Student: The target is the ribonuclease VapC from Verrucomicrobiota, possibly just one domain of it: MKYLLDVNVLVAWGWADHAEHDRVARWIGGVRRKGGTVLLTSAVPQLGFVRVSVQRTGGQVSPEAAGRVLAGMLRSLAGGHEFLPDDQEASQWPEWCQSAARTTDAHLIALAKAHGAELATLDQGIPGACVIP

The starting binder is a nanobody of 120 residues: QVQLQESGGGLVQAGGSLRLSCAASGRTDGILIMAWFRQTPGKEREFVAAIRMSDGKALYADSVKGRLTISRGNAKNTVSLQMNVLKPDDTAVYYCAAFEIVGNIFYAYWGQGTQVTVSS

This is the structural model for those sequences.
Amino acid sequence: MKYLLDVNVLVAWGWADHAEHDRVARWIGGVRRKGGTVLLTSAVPQLGFVRVSVQRTGGQVSPEAAGRVLAGMLRSLAGGHEFLPDDQEASQWPEWCQSAARTTDAHLIALAKAHGAELATLDQGIPGACVIP
Amino acid sequence: QVQLQESGGGLVQAGGSLRLSCAASGRTDGILIMAWFRQTPGKEREFVAAIRMSDGKALYADSVKGRLTISRGNAKNTVSLQMNVLKPDDTAVYYCAAFEIVGNIFYAYWGQGTQVTVSS
Repeated sequence: MKYLLDVNVLVAWGWADHAEHDRVARWIGGVRRKGGTVLLTSAVPQLGFVRVSVQRTGGQVSPEAAGRVLAGMLRSLAGGHEFLPDDQEASQWPEWCQSAARTTDAHLIALAKAHGAELATLDQGIPGACVIP
Repeated sequence: QVQLQESGGGLVQAGGSLRLSCAASGRTDGILIMAWFRQTPGKEREFVAAIRMSDGKALYADSVKGRLTISRGNAKNTVSLQMNVLKPDDTAVYYCAAFEIVGNIFYAYWGQGTQVTVSS
């Protein structure tokens, strides 16, 4: 089983004060214990995590420092993580993607589907996504 | 656990000054950054200023540069915000924040807020 991690999952995981932190941390622990599960990240979610972490600290955390925190999070998965290069073009969109705000969601769904993965997210409004329980 | 307590808010006339203070208590050894944010009703919290506790490097939002100064206080794990040439637009609840990294996780702590009101 493969899961591509959405930006909101990475943010909730990497910030202990996030309202959904415990929910995401429990889910990650659960899927790792199953064996044969791979957690994927790609450029867009990783950049989203870095951007949020820099913004949330008023720029006092540099992009390099936020990137190091992210790398540590991913290393804690002990080989259960793979980086997925983004090979999806922005030429086709599903009918449910009707606004600028949904373009990243639609892109990540397409990327996950193309690689036999599900998009793991906290957002209940993304058709075809795996909403973390 | 870290607790933050703001003080120094109040009513001031436009062009006036206020000094806000924030003290961190509890397990404060790992605090890397302390900061001020502000919020007006119906809007999201807005970054104001942040200071790196190790060396005192300060960063400011563009909207407050030259008027507001963040500094480390004399007491350990305290910061202040000197607010000069205040404008009615500076009216908001001002929140102190502290940030740390433990292992591979960010932690943020927030105070209860202190009201600043600038009358014209």

What is the site like?

Tutor: It combines helical target residues, including Trp13, Gly14, Phe49, Ser53, Val69 and Gly72, with loops at Trp15 to Asp17 and Gly58 to Val61. The binder's CDR3 meets the helices and the first loop, while CDR1, CDR2 and framework Phe47 meet the second. Numbering is sequential along each chain, with no antibody scheme. Every structure, gain, loss and tie here is a computed estimate, not a measurement.

Student: What does I105R do to the starting binder?

Tutor: Computed binding is essentially unchanged, so the start remains the running best. In CDR3, Ile105 touches the target's Gly14, Trp15, Ala16 and His21. Arginine keeps Gly14, trades the rest for contact with Trp13 and a hydrogen bond to its backbone, and small contacts form elsewhere. The gains and losses may cancel.

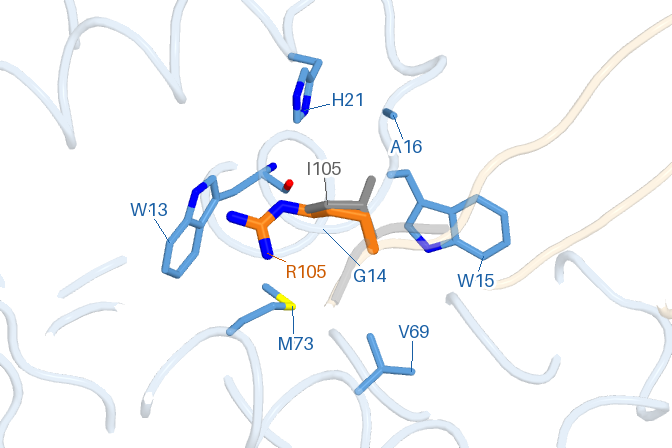
I105R near target Trp13, Gly14 and His21, with the old side chain gray, the new one orange and target residues blue. Only one of the repeated predictions is pictured each time, with dashes for its possible hydrogen bonds; the description keeps to bonds found in a majority of the models.

Student: And I33Y, in CDR1?

Tutor: It is predicted to impair binding. Ile33 rests against the target's Gln60. Tyrosine does too, and adds a hydrogen bond to that residue's backbone, so its bulk may cost more than the bond returns.

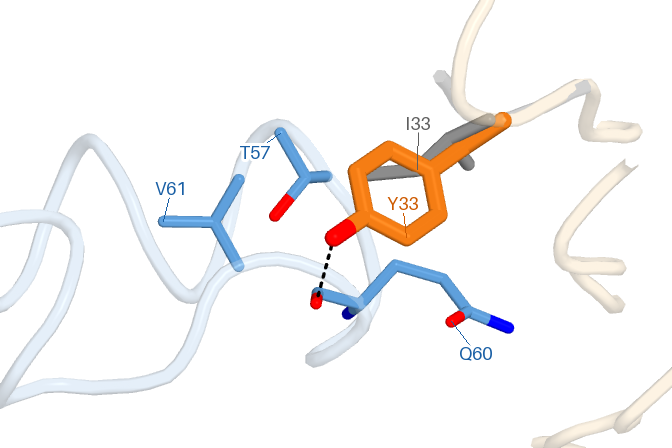
I33Y beside target Thr57, Gln60 and Val61.

Student: How does R52K fare?

Tutor: Computed binding goes up, and this mutant becomes the running best. Both side chains are positive, and both only graze the target's Gln60 from CDR2, so the contacts don't explain the gain.

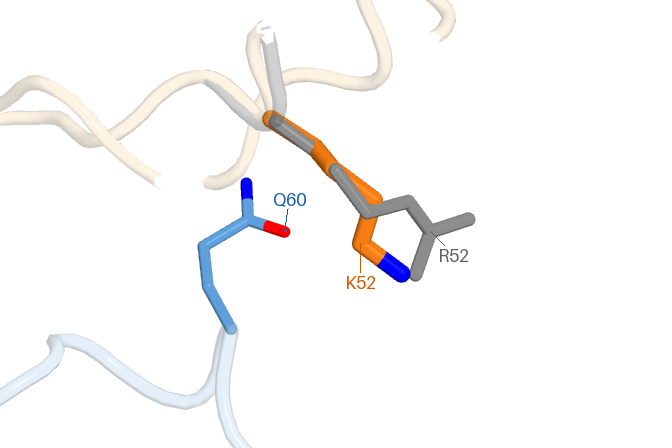
R52K with target Gln60.

Student: What about I105E on that background?

Tutor: The calculation finds it neutral, and it is not kept. Ile105, now touching the target's Gly14 and Ala16, gives way to a glutamate that hydrogen-bonds to His21. A polar contact apparently can replace the nonpolar ones.

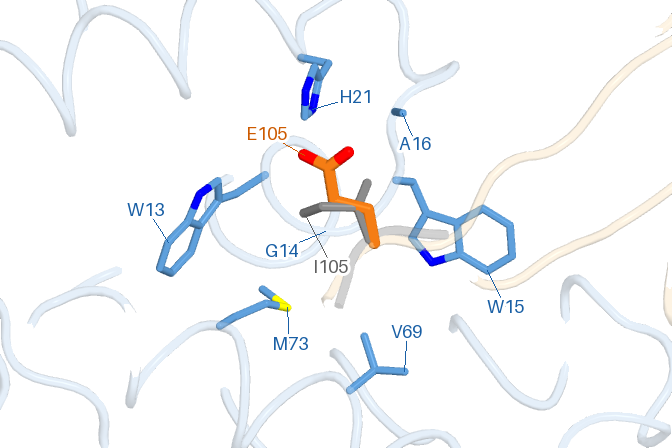
I105E near target Gly14, Ala16 and His21.

Student: And N104L, next door?

Tutor: It is strongly disfavored by the calculation. Asparagine and leucine both lie against the target's Gly72, so the contacts say little. Asn104 does hydrogen-bond to that glycine's backbone in the starting model, which hints that a polar amide suits the spot.

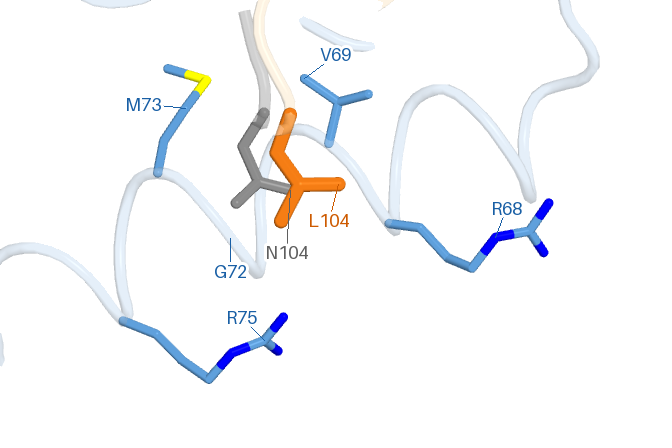
N104L beside target Val69, Gly72 and Met73.

Student: What happens with I51R+A108L?

Tutor: Computed binding drops sharply, and the binder can no longer be placed reliably. Beforehand, Ile51 in CDR2 hardly reaches the target's Gln60, and Ala108 in CDR3 sits against Trp15. Arginine might disturb the nanobody's fold, or leucine might crowd Trp15, but their effects can't be separated.

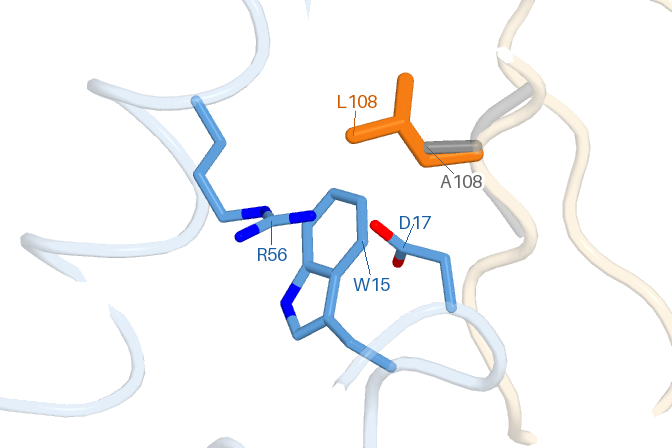
A108L near target Trp15, Asp17 and Arg56.

Student: How about I105D?

Tutor: That is computed to be highly unfavorable. Isoleucine's contacts with the target's Gly14 and Ala16 give way to no dependable arrangement at all. Since glutamate is tolerated, charge alone is an unlikely cause. The shorter aspartate may hold its charge too near the backbone to find a partner.

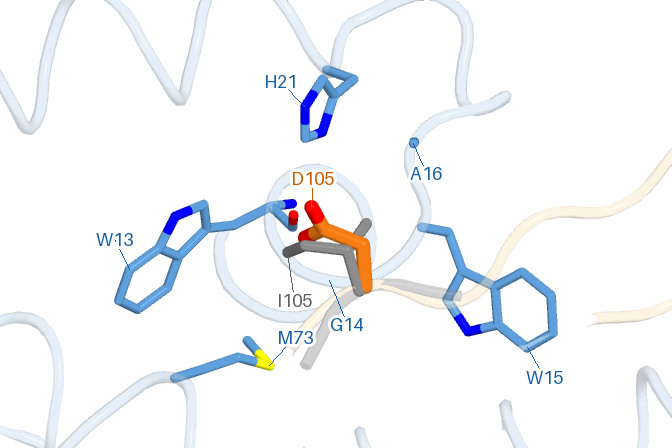
I105D near target Gly14, Ala16 and His21.

Student: And I105R with Lys52 in place?

Tutor: Here it is predicted to improve binding, and it joins the running best. Arginine again gives up the target's Ala16, keeps Gly14 and hydrogen-bonds to the Trp13 backbone, while the binder's Ala108 gains a backbone hydrogen bond to Asp17. These contacts also form in the earlier, neutral mutant, so the benefit seems to depend on the background.

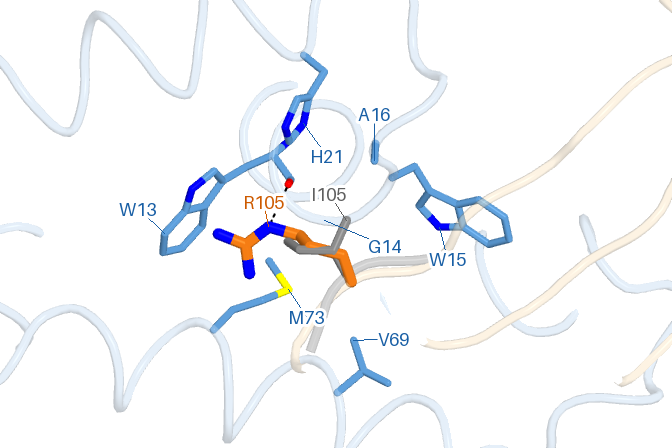
I105R beside target Trp13 and Gly14.

Student: What does F106Y do?

Tutor: Computed binding goes down steeply. The binder's Phe106 nestles among the target's Trp15, Phe49, Ser53, Val61, Ala66 and Val69, with main-chain hydrogen bonds to Gly14 and Ala16. Tyrosine keeps everything but Ala66. This largely hydrophobic pocket probably has little room, or no partner, for a hydroxyl.

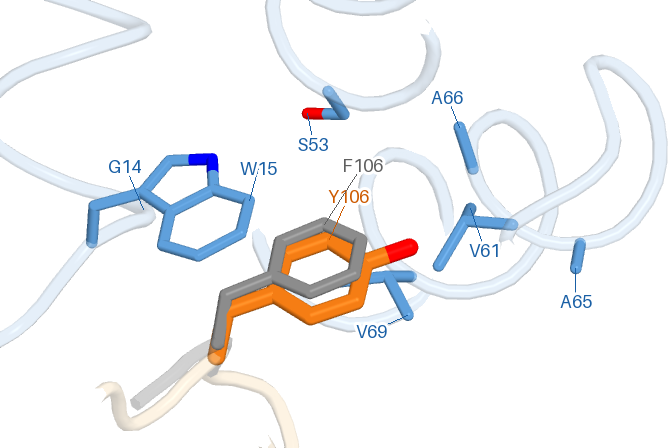
F106Y among target Trp15, Ser53, Val61, Ala66 and Val69.

Student: And I33V+L59K?

Tutor: The pair is favored by the calculation, and both are carried forward. Valine keeps isoleucine's contact with the target's Gln60. In CDR2, lysine retains leucine's contacts with target Gly59 and Gln60 and adds a hydrogen bond to the Gly59 backbone. That bond may help, but neither mutation is tested alone.

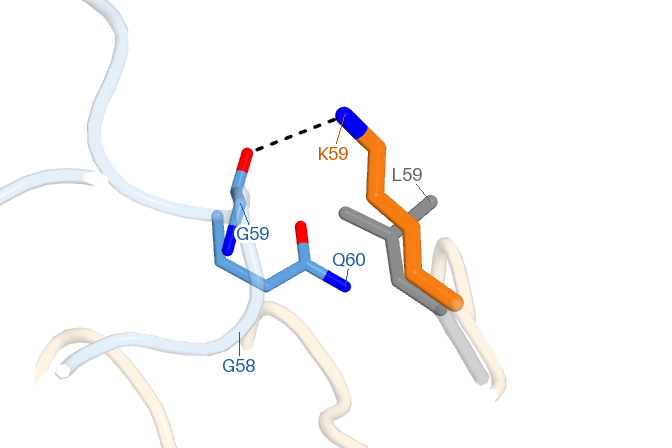
L59K beside target Gly58, Gly59 and Gln60.

Student: What about R105L?

Tutor: Computed binding holds level, so arginine stays. Leucine loses the target's Trp13 and the hydrogen bond there, but keeps Gly14 and picks up His21. This position seems to have several workable ways of meeting the target.

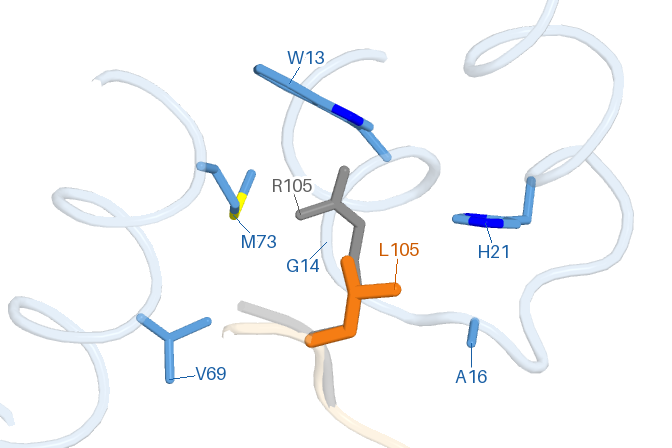
R105L near target Trp13, Gly14 and His21.

Student: And A50L+R105L?

Tutor: Together they are predicted to impair binding severely, leaving no trustworthy model of the complex. In the running best, Arg105 bonds to the target's Trp13 backbone, and the backbone of Ala50, in CDR2, bonds to Gln60. R105L alone is neutral, which points to A50L, perhaps because leucine crowds that close approach.

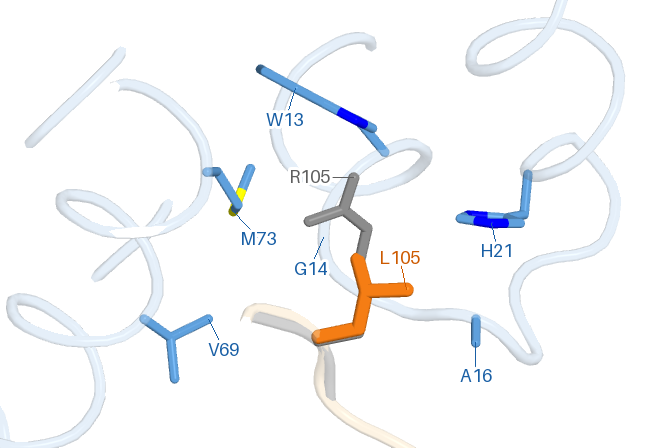
R105L near target Trp13, Gly14 and Ala16.

Student: How does K57R do?

Tutor: It makes no appreciable difference to predicted binding, and lysine stays. This CDR2 residue hydrogen-bonds to the target's Gln60 through its backbone, which arginine does equally well.

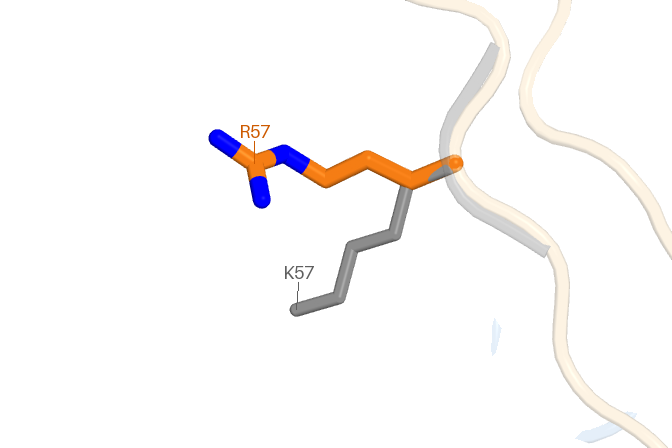
K57R, with no target residue close enough to be drawn.

Student: What about I51L+F99W?

Tutor: The calculation disfavors it heavily. In CDR3, Phe99 lies against the target's Trp15, Arg56 and Thr57, whereas tryptophan keeps only Thr57. Residue 51 loses its faint touch on Gln60, and the binder's Lys57 loses its bond there, though Ala50 gains contact. The larger ring may fit poorly, but I51L could share the blame.

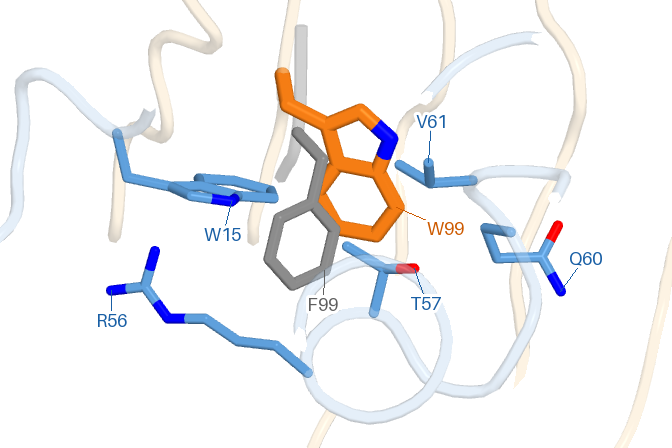
F99W near target Trp15, Arg56 and Thr57.

Student: And F106W?

Tutor: Computed binding falls a long way. Tryptophan keeps the main-chain bonds and adds a hydrogen bond to the target's Ser53, yet loses Phe49 and Ala66. As with tyrosine, a larger, more polar side chain seems to fit this pocket less well.

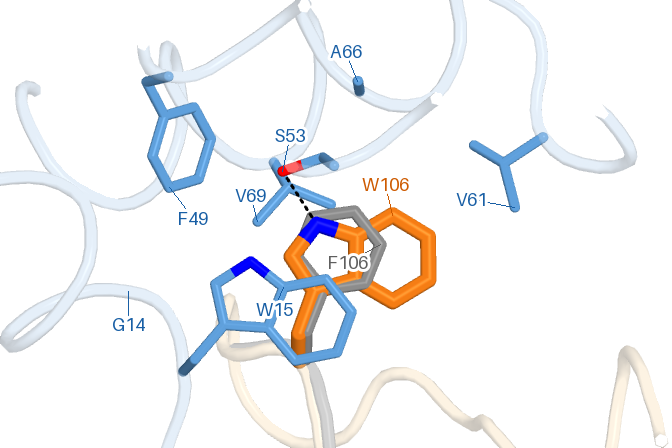
F106W among target Trp15, Phe49, Ser53 and Ala66.

Student: What does V33S do?

Tutor: It is computed to be very unfavorable. Serine still touches the target's Gln60, but the binder's Ala50 and Lys57 lose their backbone bonds to that residue, with Ala50 merely resting against it, and Lys59 loses contact with it. A branched hydrophobic side chain at 33 may help hold Gln60 in place.

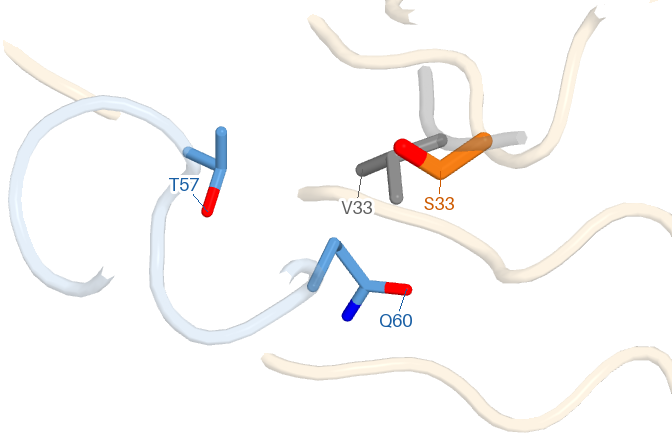
V33S beside target Thr57 and Gln60.

Student: Which design is best overall?

Tutor: The one carrying I33V+R52K+L59K+I105R, predicted to bind far better than the start, with a confidently modelled interface: QVQLQESGGGLVQAGGSLRLSCAASGRTDGILVMAWFRQTPGKEREFVAAIKMSDGKAKYADSVKGRLTISRGNAKNTVSLQMNVLKPDDTAVYYCAAFEIVGNRFYAYWGQGTQVTVSS

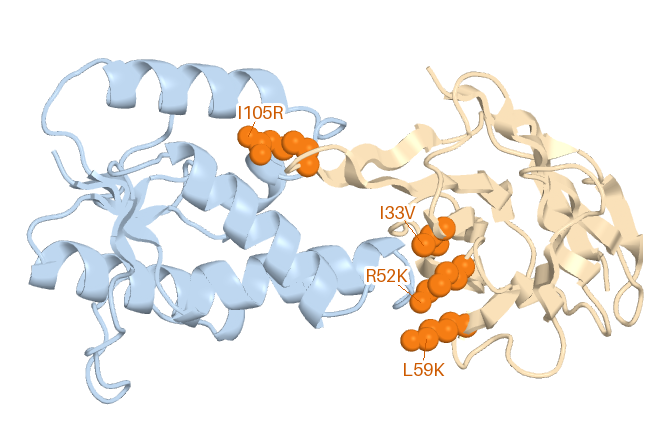
The whole final complex, with the target pale blue, the binder pale orange and side chains that differ from the start as orange spheres.

Student: So what does this target want from a binder?

Tutor: In CDR3, the predictions favor phenylalanine at 106, filling the hydrophobic pocket while its backbone bonds to target Gly14 and Ala16, and asparagine at 104 against Gly72. Position 105 is more permissive: arginine is retained, but isoleucine, leucine and glutamate are tolerated. Phe99 and Ala108 flank target Trp15 and look worth keeping, though they are only changed in pairs.

Around target Gln60, the predictions favor valine or isoleucine at binder position 33, a small residue at 50, and intact backbone bonds from 50 and 57. Lysine is favored at 52, and at 59 in company with Val33.

They argue against larger rings at 106, leucine at 104, aspartate at 105, tyrosine or serine at 33, and probably bulk at 50. An extra hydrogen bond is not expected to make up for a poor fit.